# Nanobody replacements against ribosomal protein uL23

The target was bacterial large ribosomal subunit protein uL23.

Target sequence: MTRLLQIIKKPLVTERATHLKASLNQYVFRVTLGASKGDIKRAVEELFKVDVSKVHTMHVRGKFRRMGNSQGAHKPDWKKAIVSVKAGQEIKFGEDVS

Starting nanobody (VHH), numbered sequentially along the chain: QVQLQESGGGLVQAGGSLRLSCAASRSTYIFFSMNWYRQPPGMQRELVATIYDDGETNYADSVKGRFTISRDRARNTVYLQMNSLKPEDTGVYYCNADALNTRKAVLYSYWGQGTQVTVSS

In silico complex, binder last:
Amino acid sequence: MTRLLQIIKKPLVTERATHLKASLNQYVFRVTLGASKGDIKRAVEELFKVDVSKVHTMHVRGKFRRMGNSQGAHKPDWKKAIVSVKAGQEIKFGEDVS
Amino acid sequence: QVQLQESGGGLVQAGGSLRLSCAASRSTYIFFSMNWYRQPPGMQRELVATIYDDGETNYADSVKGRFTISRDRARNTVYLQMNSLKPEDTGVYYCNADALNTRKAVLYSYWGQGTQVTVSS
Repeated sequence: MTRLLQIIKKPLVTERATHLKASLNQYVFRVTLGASKGDIKRAVEELFKVDVSKVHTMHVRGKFRRMGNSQGAHKPDWKKAIVSVKAGQEIKFGEDVS
Repeated sequence: QVQLQESGGGLVQAGGSLRLSCAASRSTYIFFSMNWYRQPPGMQRELVATIYDDGETNYADSVKGRFTISRDRARNTVYLQMNSLKPEDTGVYYCNADALNTRKAVLYSYWGQGTQVTVSS
């Protein structure tokens, strides 16, 4: 278990994330809710051996939480990070076998 | 390389239980998460449950309270305990891992072959 996985919880590989990678050299991650942009930058740089030029974060609200309550539909909030990698570098994805 | 091998699928009556297993081959890769997906007949593959490296879990709304994902680190195996099964839980269940080869700094997504779960009414 590595300390970097306390920050970077999961790479997101959605259709949108794939487009960002191909078009903008940007990579999408689920990160721990308390992670700062600096924490995310350092963790991505150490894990993936790249230089990060920019980190953008957004708070993603639980899907069924509206202005009140819902005990059966509660999803915890989470944080999404979009990480821009220095031009000429990339986070390498191996061949996906599905 | 990482190999994922699912087992435990089968035919079960509604209200019954099954436990799926996903054994991962040993490797030096860093695993971000282990996931269970399912593909119902004629539908797209959907995420069912996730277990993260720190032990946090997450579930699709349709299975919350009925399914439990867990991990045995010593056996490098992830389980999906499925209780109170319904016919709509029928589908092919896939194990999935997002893993980093630290030597090459390459991120891979590995998938098992899938195991059929059929829930009859």

All structures and changes in binding described here were predicted by computation, not observed in experiments.

## 1. F31H/Y52Q

The first variant combined F31H in CDR1 with Y52Q in CDR2 and ranked far worse than its parent, the starting design. Binder Tyr52 had rested against target Lys9, Lys10 and Arg30, while Phe31 only grazed target Leu5. The variant could not be placed reliably on the target. An aromatic ring suits the long aliphatic stems of lysine and arginine, so losing Tyr52 was the likelier cause, although the pair did not separate the effects.

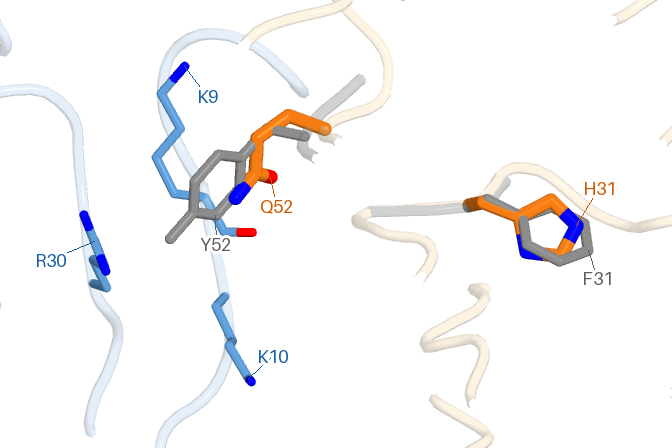
F31H/Y52Q near target Lys9, Lys10 and Arg30, with old side chains in gray, new ones in orange and target residues in blue. Here and below, any dashes link polar atoms that lie close in one sampled model; the discussion ignores those that don't recur across predictions.

## 2. I30V

I30V in CDR1 left predicted binding about the same, and the parent was kept. Like isoleucine, the valine contacted target Leu5, and it also met Met1. This hydrophobic contact apparently tolerated a side chain one carbon smaller.

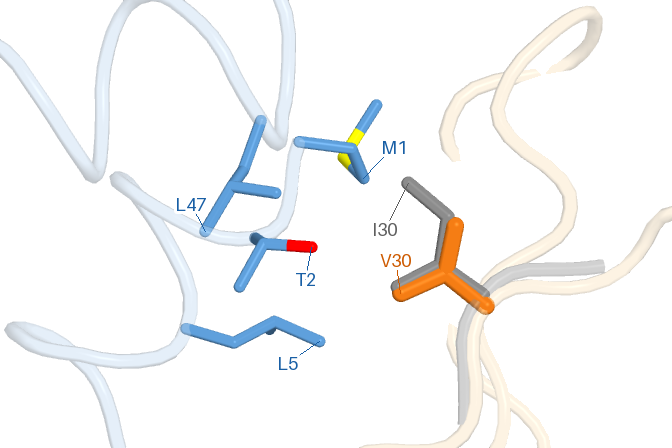
I30V beside target Met1, Thr2, Leu5 and Leu47.

## 3. L100D

L100D in CDR3 was predicted to destabilize the complex severely. Binder Leu100 had covered Leu47 and Phe48 on a target helix, and with aspartate no dependable binding orientation emerged. Burying a carboxylate against these nonpolar residues would strip away its water without supplying a partner, which probably explained the result.

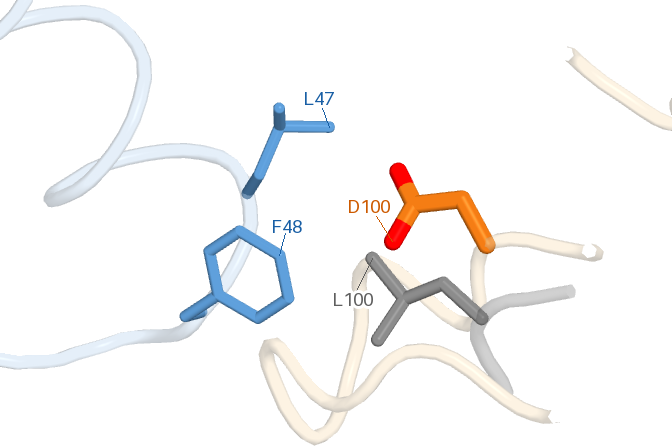
L100D laid onto the parent's pose, with target Leu47 and Phe48.

## 4. I30F/D98Y

Pairing I30F in CDR1 with D98Y in CDR3 gave a variant that ranked lower than the parent. Binder Phe30 still touched target Leu5, and Tyr98 reached target Pro11 and Val13, whereas Asp98 had only brushed target Lys10. However, binder Phe32 and Asp53 lost target Leu5, and framework Trp111 lost target Ser98. The larger rings may have shifted the fit, but neither could be blamed alone.

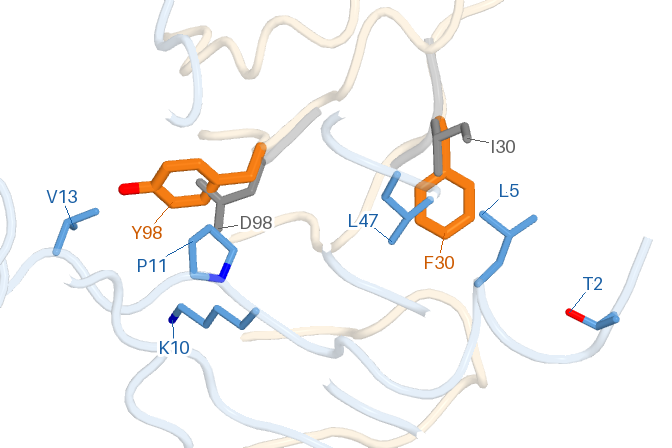
I30F/D98Y among target Leu5, Lys10, Pro11, Val13 and Leu47.

## 5. D53V

With D53V in CDR2, the ranking hardly moved. Binder Asp53 had leaned on target Leu5, while valine only skimmed Leu5 and Ile8. Binder Phe32 also lost target Leu5, but Asp54 settled against target Lys9 and Asp98 gained a salt bridge to target Lys10. These shifts may have cancelled out, and the replacement was not retained.

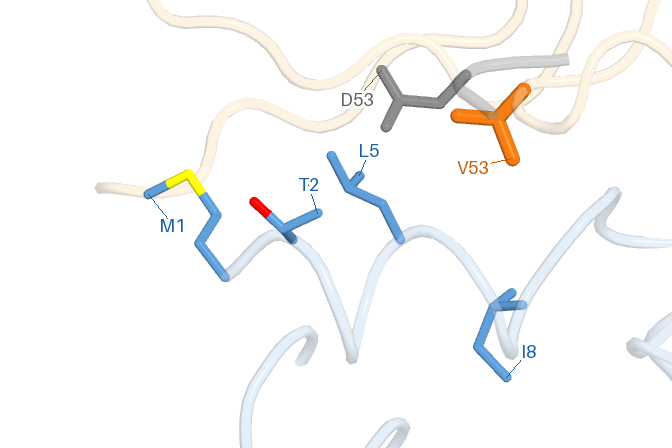
D53V near target Met1, Thr2, Leu5 and Ile8.

## 6. D53N

D53N was predicted neither to strengthen nor to weaken binding appreciably. The neutral amide made only glancing contact with target Leu5 and Gln6. Again, binder Asp98 paired with target Lys10 while binder Phe32 left target Leu5. The charge at position 53 seemed dispensable in this background, and the starting design remained the parent.

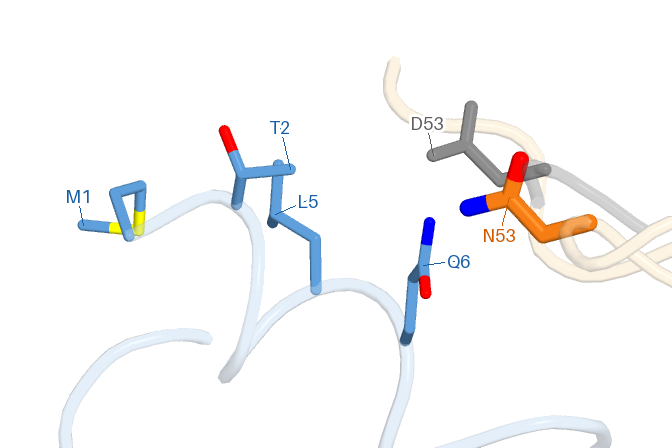
D53N near target Met1, Thr2, Leu5 and Gln6.

## 7. D98L/S109N

The CDR3 replacements D98L/S109N were predicted to stabilize the complex, and this variant became the parent. Binder Leu98 met target Pro11 in place of aspartate's marginal contact with Lys10. Binder Ser109 had hardly reached target Asp96 and Val97, whereas Asn109 formed a main-chain hydrogen bond with the Val97 backbone. Binder Trp111 moved from target Ser98 to Asp96, and binder Tyr52 lost target Lys9.

Leucine suited the nonpolar proline ring, and backbone pairing may have secured the target's C-terminal tail. That bond did not use the asparagine side chain, and neither replacement was tested alone.

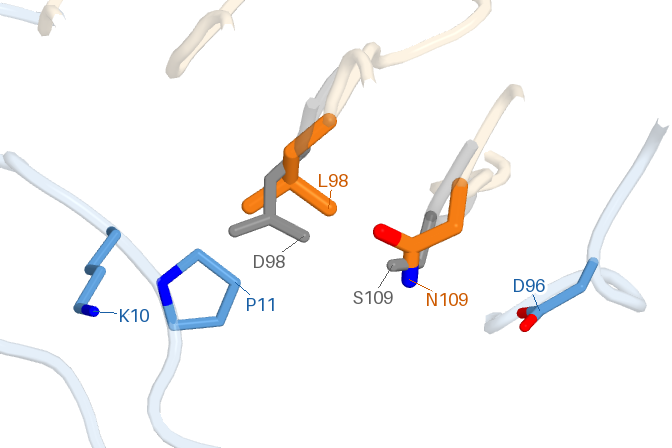
D98L/S109N with target Lys10, Pro11 and Asp96.

## 8. I30L/L100F

I30L/L100F, in CDR1 and CDR3, ranked far lower than the new parent. Binder Ile30 had contacted target Met1 and Leu5, which Leu30 scarcely reached. Binder Phe100 stayed on target Leu47 and Phe48, but binder Ala105 came away from target Phe48 and Lys49. The bulkier ring may have displaced that part of CDR3, though the looser fit at position 30 could also have contributed.

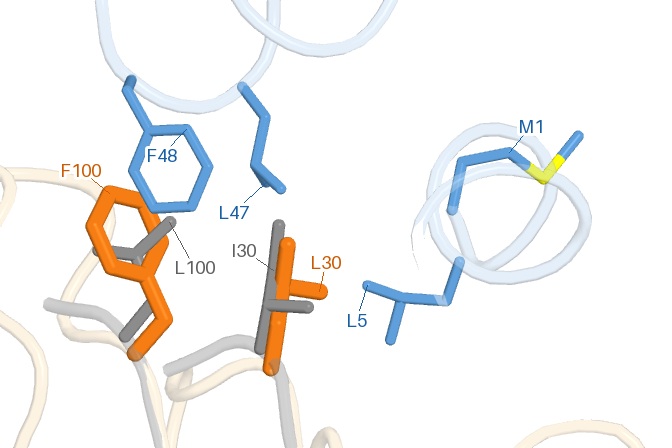
I30L/L100F with target Met1, Leu5, Leu47 and Phe48.

## 9. L100V

L100V was predicted to weaken binding. The shorter valine kept target Phe48 but no longer reached Leu47, and binder Trp111 lost a hydrogen bond to target Asp96. New contacts from binder Phe32 to target Lys10 and from Trp111 to target Ser98 evidently did not compensate. Together with the aspartate and phenylalanine variants, this suggested that position 100 needed leucine's shape as well as its hydrophobicity.

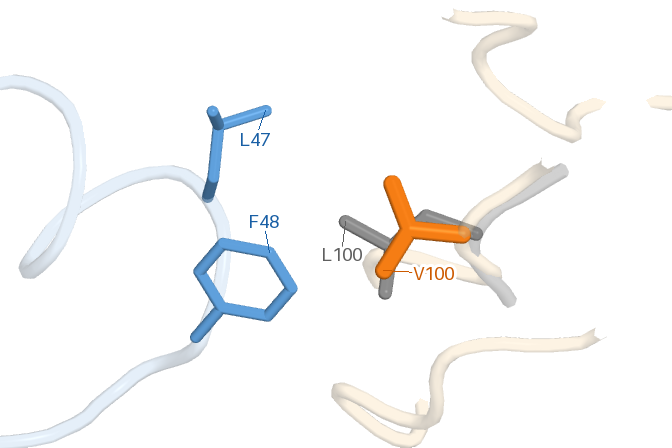
L100V beside target Leu47 and Phe48.

## 10. F32L

F32L in CDR1 was predicted to boost binding and was carried forward. Binder Phe32 had touched target Leu5, Ile8, Pro11, Leu47 and Phe48, while leucine touched just Ile8 and Lys9. In CDR2, Tyr52 regained target Lys9, and Asp53 traded target Leu5 for contact and hydrogen bonding with Gln6. Binder Leu98 lost target Pro11, and framework Asp61 lost a salt bridge to target Arg65.

The smaller side chain may have let CDR2 seat better. Its own reduced contacts did not explain the gain.

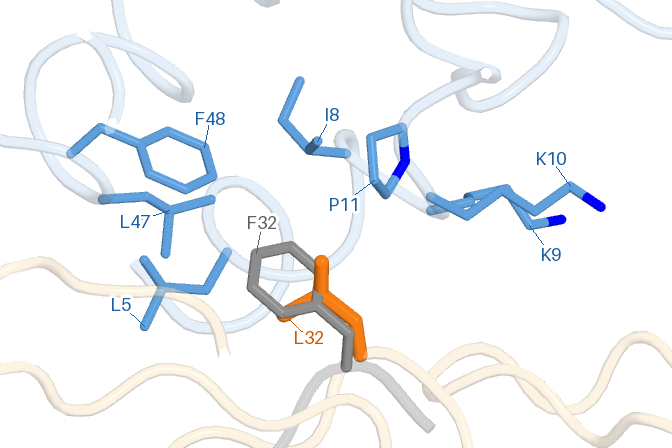
F32L among target Leu5, Ile8, Lys9, Pro11, Leu47 and Phe48.

## 11. A105G

A105G in CDR3 ranked far worse than the Leu32 parent. Alanine had fitted against target Phe48 and Lys49, with which glycine kept only faint contact. Binder Leu107 also lost target Phe48, Leu32 lost target Lys9, and Trp111 lost its hydrogen bond to target Asp96. Removing the methyl group probably both left a gap and made the loop more flexible.

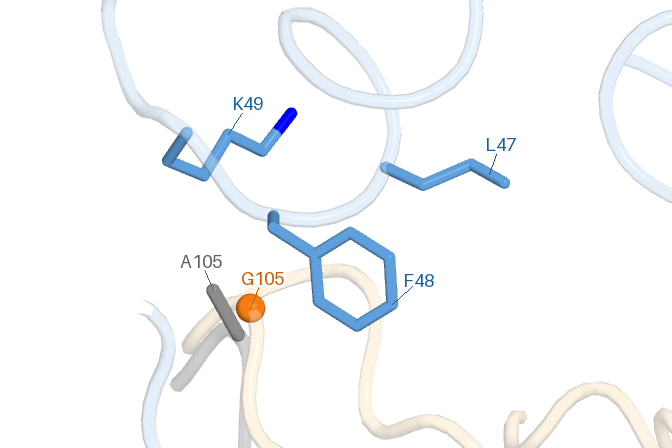
A105G beside target Leu47, Phe48 and Lys49.

## 12. Y108N

The CDR3 replacement Y108N was predicted to diminish binding. Asparagine preserved tyrosine's contact with target Gly94, but its neighbours changed. Binder Val106 lost target Phe93, Tyr110 lost target Val97, and Asn109 exchanged its backbone pairing with Val97 for a hydrogen bond to the target Asp96 backbone. The ring may therefore have helped align this stretch with the target's tail.

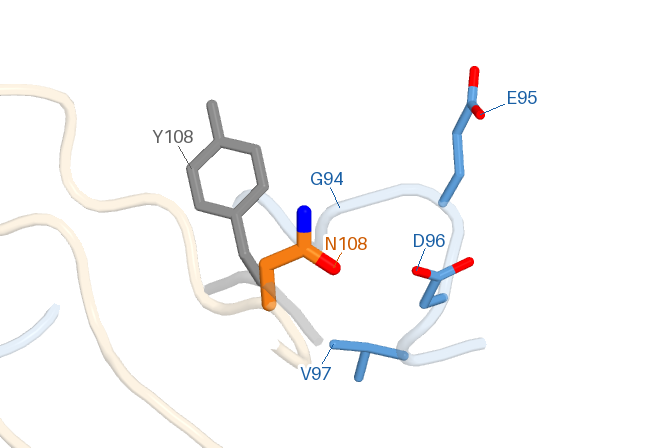
Y108N along target Gly94, Glu95, Asp96 and Val97.

## 13. E56Q

E56Q in CDR2 was predicted to weaken binding greatly. Binder Glu56 had formed salt bridges with target Lys9 and Arg30, whereas glutamine offered only a hydrogen bond to Lys9. Binder Leu32 also lost that lysine. Since the two side chains are nearly the same size, the result pointed to negative charge as what this basic patch needed.

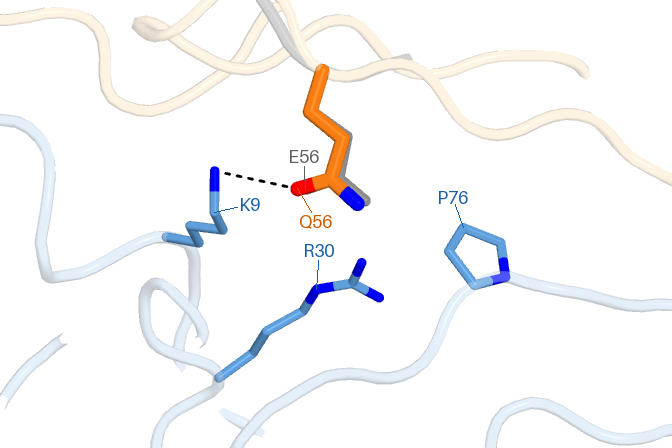
E56Q with target Lys9, Arg30 and Pro76.

## 14. Y108Q

The Y108Q variant ranked far lower than the parent. Glutamine retained target Gly94 and added Val97, yet binder Val106 again lost target Phe93. Both amides thus disturbed the same hydrophobic contact, consistent with a shaping role for tyrosine. The contacts did not explain why glutamine fared worse than asparagine.

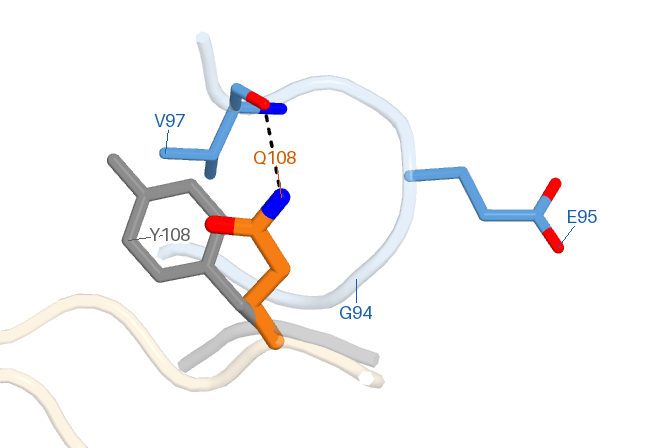
Y108Q along target Gly94, Glu95 and Val97.

## 15. D53S/V106S

Together, D53S in CDR2 and V106S in CDR3 were predicted to destabilize the complex substantially. Binder Ser53 stayed against target Gln6 and hydrogen-bonded to the backbone of Gln6 and Ile8, while binder Asp54 gained contacts with target Lys9 and Thr32. Binder Ser106 kept target Lys92 but lost Phe93, and binder Asn109 and Trp111 both lost their backbone bonds to target Val97.

Losing the nonpolar valine looked the more plausible cause, since position 53 had tolerated other replacements. Those variants, however, preceded its hydrogen bonding to target Gln6, so the attribution remained uncertain.

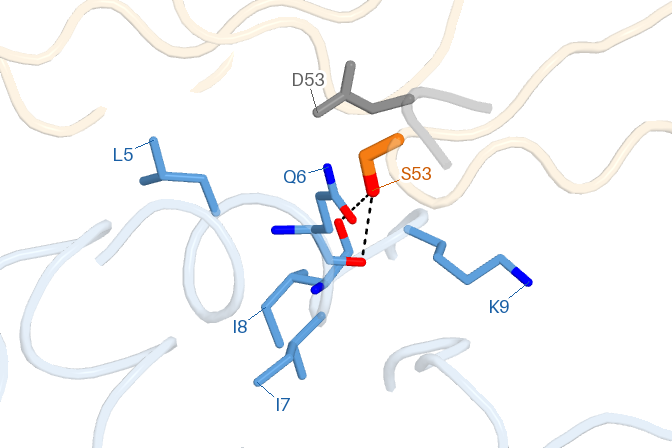
D53S beside target Leu5, Gln6, Ile7, Ile8 and Lys9.

## 16. Y52G

Y52G ranked far worse than the parent. It removed the CDR2 ring that had lain against target Lys9, Lys10 and Arg30, and the resulting complex was too uncertain to assign contacts. This single replacement supported the earlier suspicion that binder Tyr52 was an anchor, although glycine could also have loosened the loop.

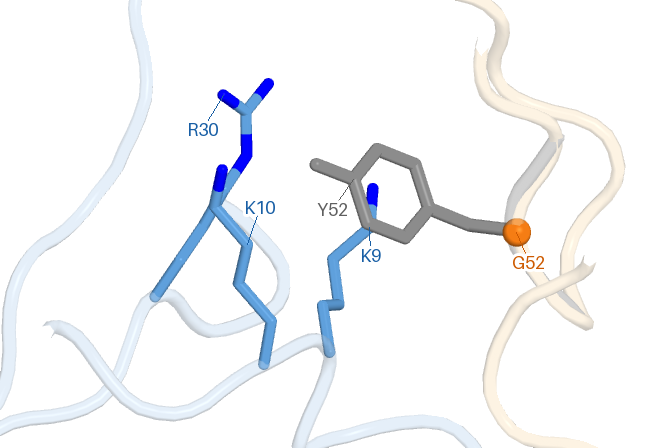
Y52G laid onto the parent's pose, with target Lys9, Lys10 and Arg30.

## 17. T102R

T102R in CDR3 was predicted to strengthen binding, and the variant became the parent. Threonine had only brushed target Lys49, whereas arginine formed a salt bridge with Glu46 on the target helix. The bridge between binder Asp61 and target Arg65 also returned. Arginine's length and positive charge probably let it use an acidic partner beside the hydrophobic patch that threonine could not reach.

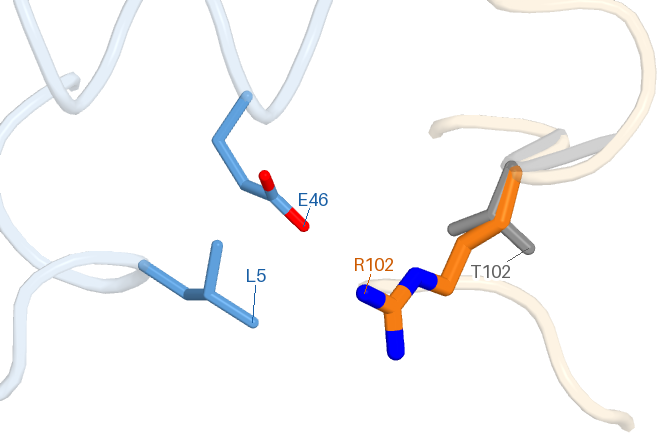
T102R with target Leu5 and Glu46.

## 18. Y52D

Y52D was predicted to diminish binding sharply. In the parent, Tyr52 lay against target Lys9 and Arg30, and with aspartate there was no trustworthy placement of the nanobody. Although an acid matched the charge of this patch, it fared like glycine and the glutamine-containing variant, suggesting that the position depended on tyrosine's broad surface.

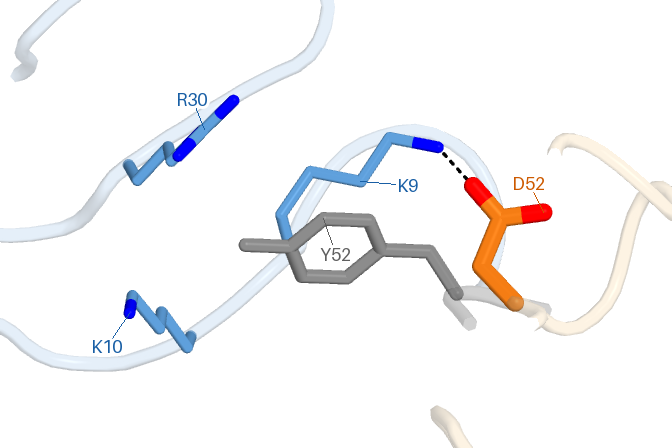
Y52D near target Lys9, Lys10 and Arg30.

## The resulting design and what the predictions favored

The best design carried F32L/D98L/T102R/S109N. It ranked far better than the start, and its interface was predicted with confidence.

Final sequence: QVQLQESGGGLVQAGGSLRLSCAASRSTYIFLSMNWYRQPPGMQRELVATIYDDGETNYADSVKGRFTISRDRARNTVYLQMNSLKPEDTGVYYCNALALNRRKAVLYNYWGQGTQVTVSS

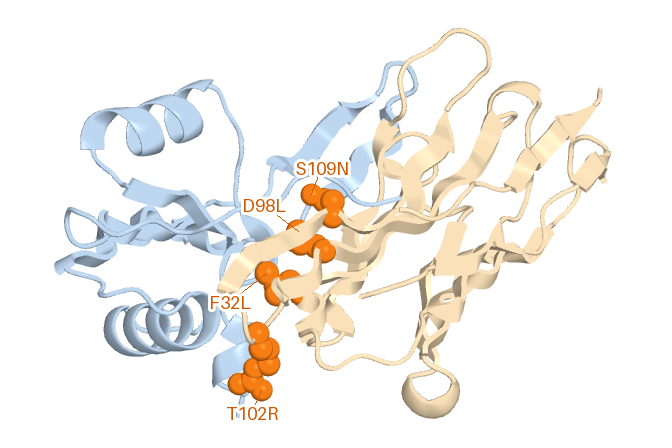
The whole final complex, with the target in pale blue, the binder in pale orange and side chains differing from the start as orange spheres.

At the target's basic patch around Lys9 and Arg30, the predictions favored an aromatic ring flanked by acids: binder Tyr52 for surface contact, with Glu56 and Asp54 supplying salt bridges. Nearby, leucine was preferred to phenylalanine at binder position 32, while positions 30 and 53 tolerated modest changes in the starting background.

Around target Leu47 and Phe48, they favored closely fitted nonpolar side chains, namely binder Leu100 and Ala105, with a long positive residue at 102 to reach target Glu46. Along the target's tail, binder Val106 and Leu107 covered target Phe93, Tyr108 appeared to support the loop, and Leu107, Asn109 and Trp111 paired with the target backbone. Binder Leu98 and Asn109 were favored as a pair.

The changes to avoid, by these predictions, were removing the ring at binder position 52 or 108, neutralizing Glu56, charging or shortening Leu100, and reducing Ala105 to glycine. Extra bulk at 100 and a polar residue at 106 were also suspect, though each was tried only alongside another replacement.